# Recognition of a helical surface on anti-sigma F factor

The surface that the binder covered on anti-sigma F factor, from Bacillales, was built from helices. Nonpolar side chains lay among small polar ones, with acidic and basic groups around them. The binder, a 94-residue minibinder, met this surface mainly through its second and third helices.

Target sequence: MKNKMQLQFTARSRNESFARVRVAAFVAQLDPTLDELTGNQTVVSEAVTNAIIHGYEENPDGMVYVSAAICDDGTVEITVRDEGKGIADIEEARQPSFTTKPELERAGMGFTIMENFMDDVEIQSQQESGTIIRLKKHLALKNALCN

Starting binder sequence: GEERRRRRLEEVLEDLKRAMKELGYDLESEFRGDRIRISDPDTDFELDIRPYVEEENYKSSALRLMAIFLNQFSPLDLEDRRRLKSEFFDRYAQ

Folding the sequences together gives this model.
């Protein structure tokens, strides 16, 4: 692990853009391509929006924890954690063609988006125990080798 | 292949601009090769994206276009973003 940052903030809607911009500035240290940086901003927004809207929808004083790490091999690892209501049936939430529950449909859409941009998406969630989303992306090695 | 992909992305982009106009935003857009520029002069917003992947998957390109824009257009509140993402996901990404 080469470098790391951590943020925490309350589940207020305006903090989504704060988190997205701050993580993007941290990742920009690797001199990523525009498309790599854009993808990073997209998935951070998805993960933080999930924490704010799904995790804490009626409790704006809930806490969201975001970390980002730059590894020696140029891998960017991002973790978004909340202590909100969680997702009771993570396997059902990941099915894109089925849901009778709006909260599962919204969670599944976000996961599909994250998987489209990232090399690895790991989700740990239990009802009433919050959600942890871990995202990994291997950036183009030219910048990693220079750093 | 490439012409067909571009026409499909143009449809998604025009639907996005139409939905945004209903919310009071007049977006401008331009294709520049395999990139799309989206801007809104009134909010000083500008985005330059490459929505397609190397594999010929129109649904994946439509998903990327929608997801990138809706997650970065800060004037939209999170509820409007969530609603629009769901509508476009149902229409283009399944």
């Amino acid at each position: 692990m080469k470098n790391k940052m951590q943020l925490q903030f309350t589940a207020r809607s305006r903090n989504e853009s704060f988190a997205r911009v701050r993580v993007a500035a941290f990742v920009a240290q690797l001199d990523p391509t525009l498309d790599e940086l854009t993808g990073n901003q997209t998935v951070v927004s998805e993960a933080v929006t999930n924490a704010i809207i799904h995790g804490y929808e009626e409790n704006p004083d809930g806490m969201v924890y975001v970390s980002a790490a730059i590894c020696d091999d140029g891998t960017v690892e991002i973790t978004v954690r909340d202590e909100g209501k969680g997702i009771a049936d993570i396997e059902e939430a990941r099915q894109p063609s089925f849901t009778t529950k709006p909260e599962l449909e919204r969670a599944g859409m976000g996961f599909t988006i994250m998987e489209n941009f990232m090399d690895d998406v790991e989700i740990q969630s239990q009802q009433e125990s919050g959600t942890i989303i871990r995202l990994k992306k291997h950036l183009a090695l030219k910048n990693a080798l220079c750093n | 292949g490439e012409e067909r992909r571009r026409r499909r992305l143009e449809e998604v982009l025009e639907d996005l601009k139409r939905a945004m106009k209903e919310l009071g935003y007049d977006l401008e857009s331009e294709f520049r090769g395999d990139r799309i520029r989206i801007s809104d002069p009134d909010t000083d917003f500008e985005l330059d994206i490459r929505p397609y992947v190397e594999e010929e998957n129109y649904k994946s390109s439509a998903l990327r276009l929608m997801a990138i824009f809706l997650n970065q257009f800060s004037p939209l509140d999170l509820e409007d973003r969530r609603r629009l993402k769901s509508e476009f996901f149902d229409r283009y990404a399944q």

Nothing was measured at the bench: all structures and effects on binding were a model's predictions.

In the starting complex, binder helix 2 ran from the target's I113, N116 and F117 toward its T42, S45 and E46. Helix 3 covered the target's S13, E16, I52, I53, M109 and T112, while binder R35, on a strand, paired with target D35. Each candidate was made from, and compared with, the best design so far, called the incumbent. Edits always refer to binder residues.

## Helix 2 and the rim of the site

The first candidate, R50M+R64K+Q72A+F89I, was predicted to be severely damaging. Binder R64 had hydrogen-bonded to the target's N116 and rested against F117, and binder F89 had covered the target's M109 and T112. Lysine keeps arginine's charge but lacks its broad hydrogen-bonding head, and isoleucine is smaller than phenylalanine. Either might have mattered, but the model could not place the candidate reliably.

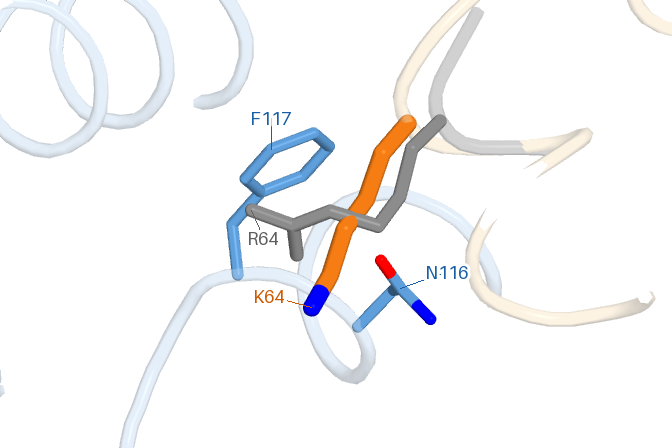
The R64K edit beside target N116 and F117, with the old side chain gray, the new one orange and target residues blue, as in all the close-ups. Throughout, dashed lines are the polar contacts of just the one model drawn; the text counts only contacts that most of the models share.

D90H+Q94N was predicted to be tolerated, leaving the incumbent in place. Binder D90 had sat near the target's like-charged E105, which histidine only grazed. Neither glutamine nor asparagine at position 94 held a lasting contact, so both positions appeared peripheral.

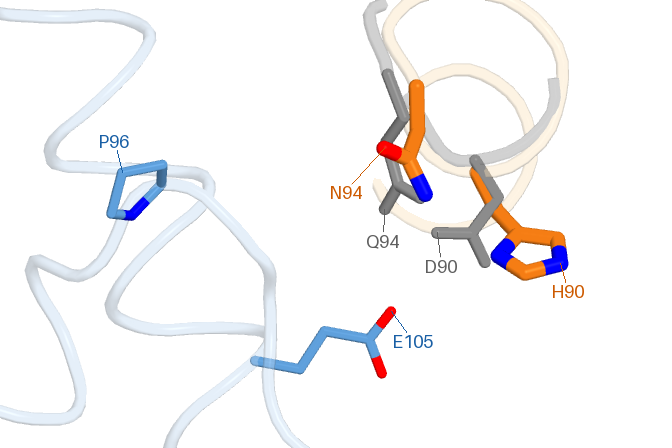
D90H and Q94N, shown with target P96 and E105.

R35L+R64G underperformed badly in silico. Binder L35 lay against target L34, and the salt bridge to target D35 passed to binder R50. Nothing comparable made up for the glycine, which lost the hydrogen bonds to target N116 and scarcely reached F117. Glycine also tends to weaken helices, making it the likelier culprit.

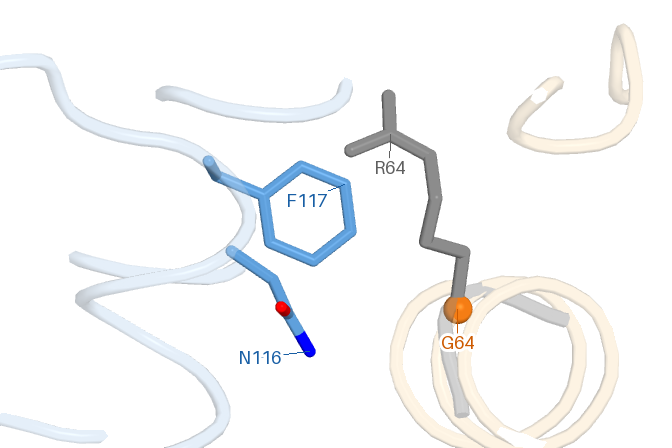
Position 64 in R64G, with target N116 and F117.

By the model, D48R+I68L+Q72H+L78N was far less likely to bind. No dependable pose emerged. Binder I68 had fitted against the target's T38 and F117, and binder L78 against a patch including I52 and I53. Reshaping the former contact or making the latter polar could have been costly.

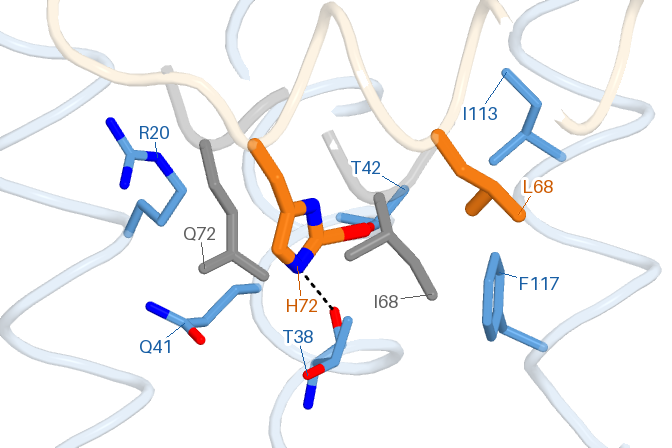
I68L and Q72H among target R20, T38, Q41, T42, I113 and F117.

D48S+R64E+A67I+S86D was predicted to destabilize the complex greatly. Binder I67 still touched target I113, and binder D86 gained a salt bridge to target R106. However, E64 kept only the contact with target F117, binder S60 lost its hydrogen bond to target N116, and binder L63 came away from the surface. The new charge pair apparently could not offset the loosening of this end of helix 2.

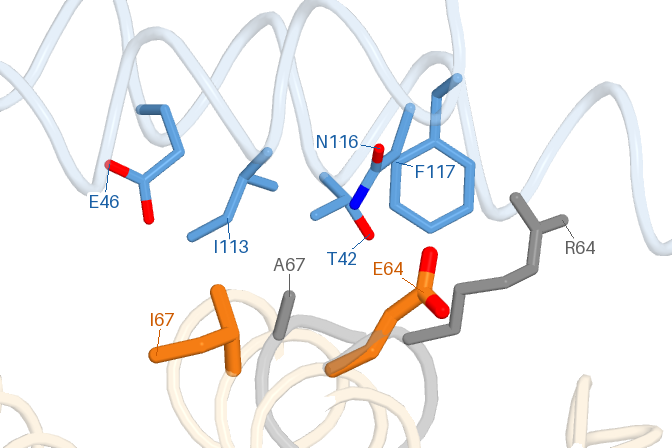
R64E and A67I, with target T42, E46, I113, N116 and F117.

## The polar centre and its neighbours

Q72H+R81L was predicted to be highly damaging. Binder H72 settled against target Q41, but leucine at 81 could not replace arginine's salt bridge to target E16 and found no steady partner. The pose shifted, and the backbone of binder N71 lost its hydrogen bond to target R20. The salt bridge may have helped hold the binder in register.

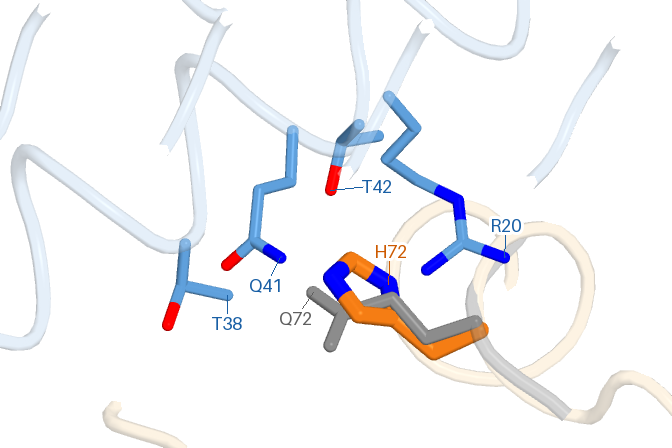
Q72H facing target R20, T38, Q41 and T42.

N71K+Q72N+R81K+R82D underperformed the incumbent in silico. Binder K71 lay along the surface without the hydrogen bonds that asparagine had made to the target's S45 and E46. Binder K81, although still positive, did not keep the bridge to target E16. These losses plausibly outweighed the new bonds from binder D82 to the target's H54 and R106.

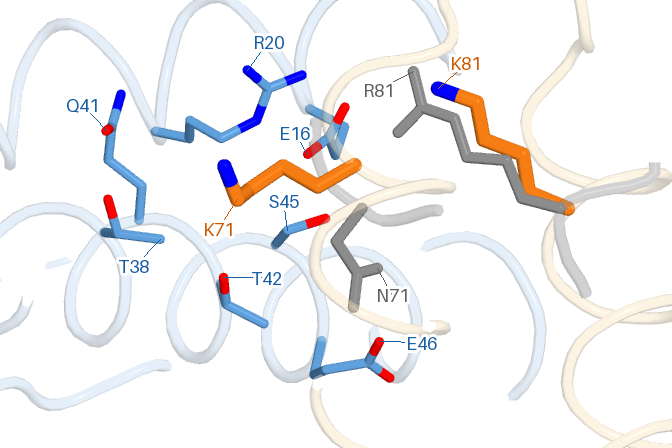
N71K and R81K, with target E16, R20, T38, Q41, T42, S45 and E46.

With N71A+L78I, the model judged the binder less likely to bind. Binder A71 retained the backbone bond to target R20 but had no amide to offer S45 and E46. Binder I78 kept the target's S13 and I53 while exchanging E16 and I52 for T49. The missing hydrogen bonds offered the simpler explanation, though neither edit was tried alone.

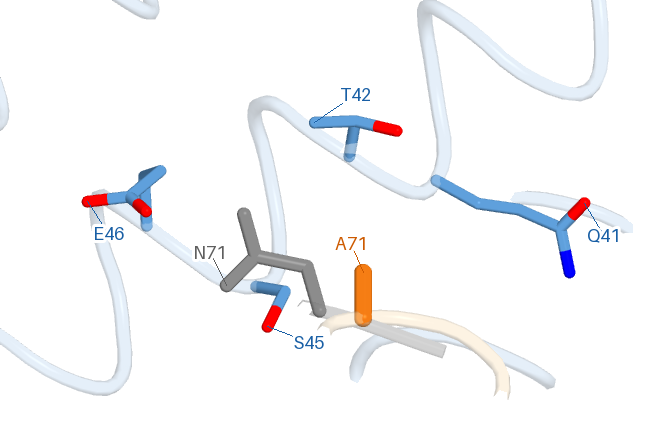
N71A opposite target Q41, T42, S45 and E46.

## The N116 end and the patch beneath helix 3

R50Y+R64Y+Q72T+Q94Y was predicted to destabilize the complex severely. The model found no convincing arrangement, so the new contacts were unknown. Of the replaced residues only R64 had been well engaged, and a rigid ring might not have reproduced its bonds to target N116.

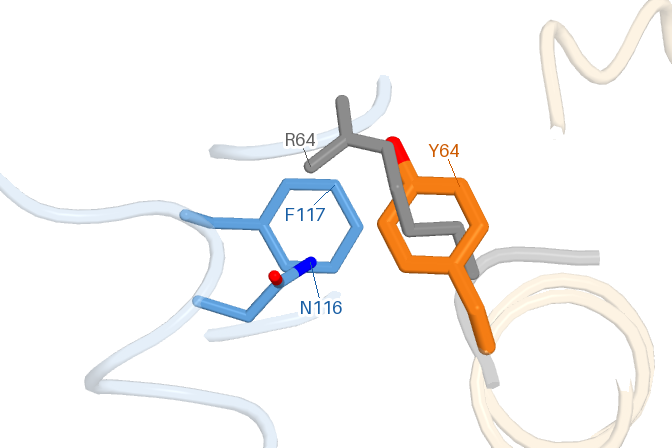
R64Y next to target N116 and F117.

L78I+R82E was predicted to be advantageous and became the incumbent, so both edits were carried forward. Binder I78 again lay on the target's S13, T49 and I53. Binder R82 had touched target I53 but stood near the positive R106, whereas glutamate rested on target T49 and removed that pairing of like charges. Relief of repulsion may have helped, although no salt bridge replaced it. The result also suggested that N71A, rather than L78I, had been the earlier liability.

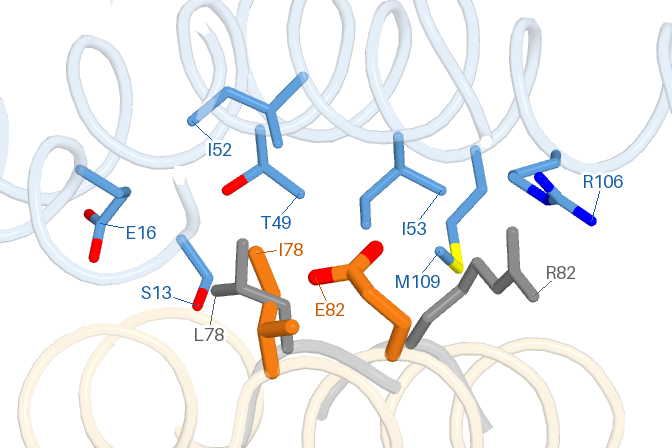
L78I and R82E, with target S13, E16, T49, I52, I53, R106 and M109.

## Side chains along both helices

Against the new incumbent, N71F+R81N was far less likely to bind, by the model. It could not be positioned with confidence. Phenylalanine cannot make binder N71's hydrogen bonds to the target's S45 and E46. Asparagine lacks the charge and reach with which binder R81 had engaged the target's E16 and T49.

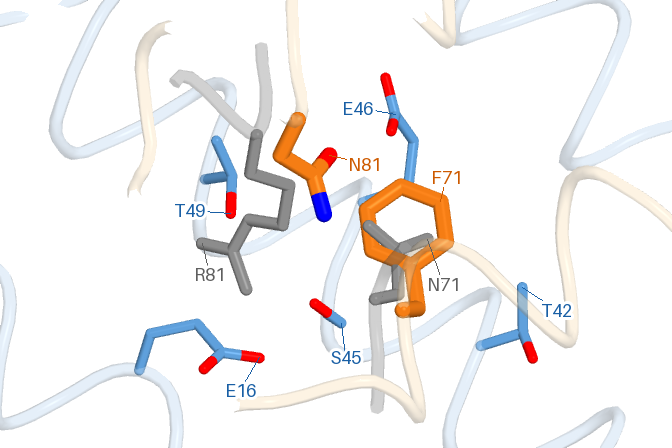
N71F and R81N, with target E16, T42, S45, E46 and T49.

L63Q+R81L was predicted to do heavy damage. Here too the pose was uncertain. The candidate again gave up the arginine that paired with target E16, and it put a polar amide where binder L63 had lain against the target's I113 and N116.

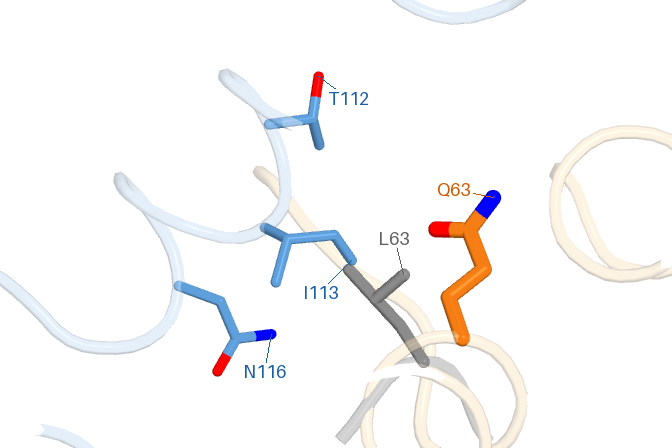
L63Q beside target T112, I113 and N116.

In silico, R64S+I78H fell far short of the incumbent. Binder S64 still hydrogen-bonded to target N116 and touched F117, but the bond to the N116 backbone disappeared, as did binder L63's contacts. Binder H78 kept target S13 and lost T49 and I53, suggesting that a polar ring suited this patch less than an aliphatic side chain.

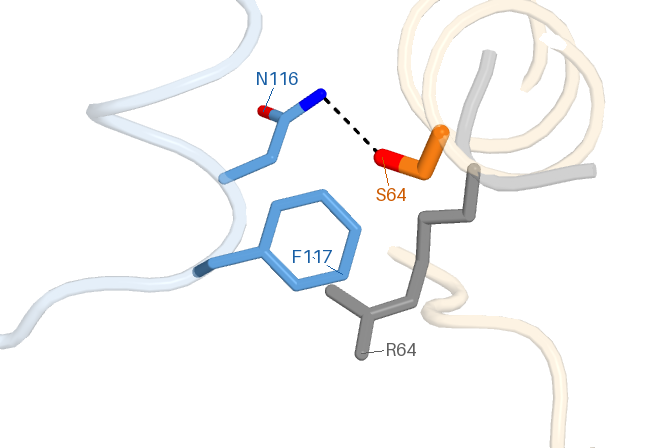
R64S with target N116 and F117.

R35G+K85S was predicted to destabilize the complex strongly. Binder G35 made no lasting contact, although binder R50 again took over the bridge to target D35. Binder S85 still touched target M109 but lost lysine's salt bridge to E46. That unreplaced pairing was a plausible cause, as was the flexibility of glycine in a strand.

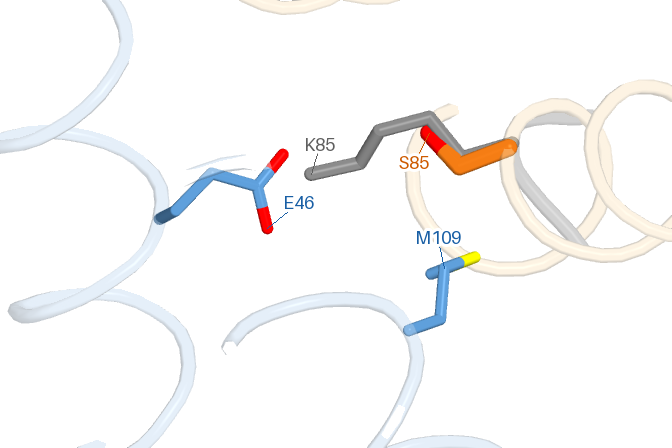
K85S near target E46 and M109.

## Around target R20 and M109

L63I+Q72L+S74D+S86R outperformed the incumbent in silico and replaced it, with all four edits retained. Binder Q72 had only brushed the target, whereas leucine lay against R20 and Q41, whose side chains have nonpolar stems. Binder D74 formed a salt bridge to target R20, where the incumbent's serine had no steady contact, and binder R86 leaned on target M109.

These gains presumably outweighed several costs: binder R86 approached the like-charged target R106, binder I63 made only slight contact, and the hydrogen bonds from binder R64 to the target's N116 side chain and from the binder's N71 backbone to target R20 were lost.

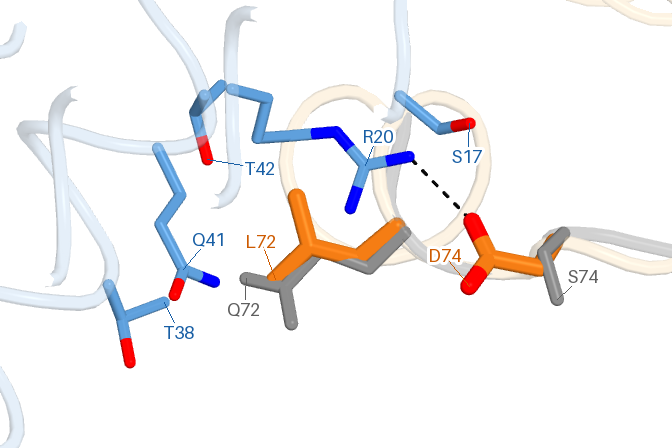
Q72L and S74D, with target S17, R20, T38, Q41 and T42.

N71Q+R81D+F89N+Q94E was predicted to be very damaging and was not kept. No trustworthy pose was obtained. Glutamine lengthened the amide that had bonded to the target's S45 and E46, aspartate put a negative charge where arginine had paired with target E16, and asparagine removed the ring covering the target's M109 and T112. Any of these could have contributed.

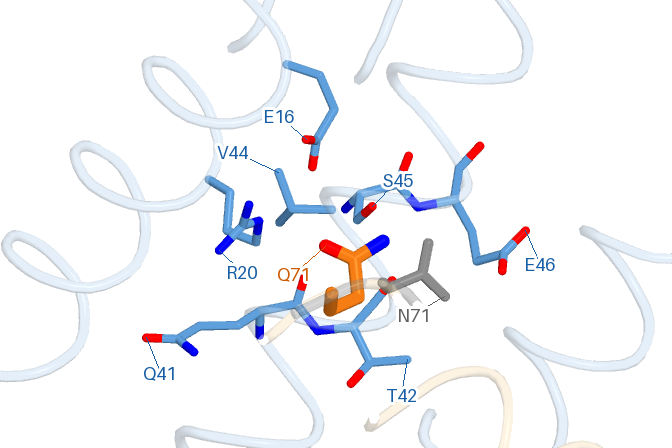
N71Q, with the variant laid onto the earlier design's pose, among target E16, R20, Q41, T42, V44, S45 and E46.

## The whole interface

The best design overall carried L63I+Q72L+S74D+L78I+R82E+S86R. It outperformed the starting binder in silico, and its interface was modelled with confidence.

Final binder sequence: GEERRRRRLEEVLEDLKRAMKELGYDLESEFRGDRIRISDPDTDFELDIRPYVEEENYKSSAIRLMAIFLNLFDPLDIEDRERLKREFFDRYAQ

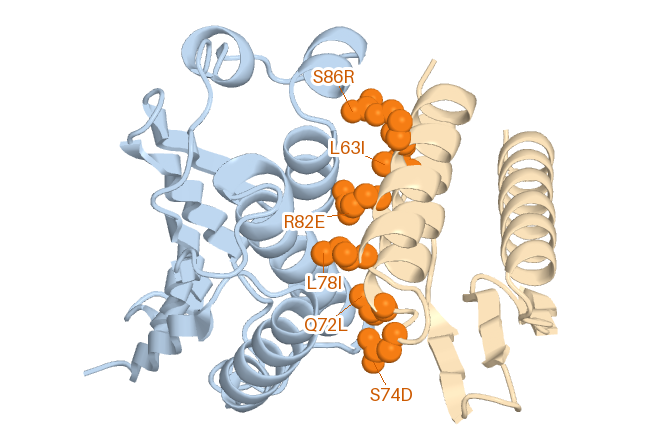
The final complex, with the target pale blue, the binder pale orange and the side chains that differ from the start as orange spheres.

The predictions favored a binder that kept R64 against the target's N116 and F117, N71 bonded to target S45 and E46, and R81 paired with target E16. Every candidate that changed one of these underperformed, even with a conservative substitution, although other edits always accompanied it. Binder K85 opposite target E46 and binder R35 opposite target D35 also appeared worth keeping.

For nonpolar contact, the predictions favored aliphatic binder residues at 68, against target T38 and F117, and at 78, against target T49 and I53, with F89 over target M109 and T112. The improved designs added leucine at 72 and aspartate at 74 beside target R20, glutamate at 82 on target T49, and arginine at 86 on target M109, none of them tested singly. Binder positions 90 and 94 seemed permissive. The changes to avoid, by the model, were polar residues at 63, 78 or 89, glycine in the contacting helix or strand, and any new contact gained at the expense of R64, N71 or R81.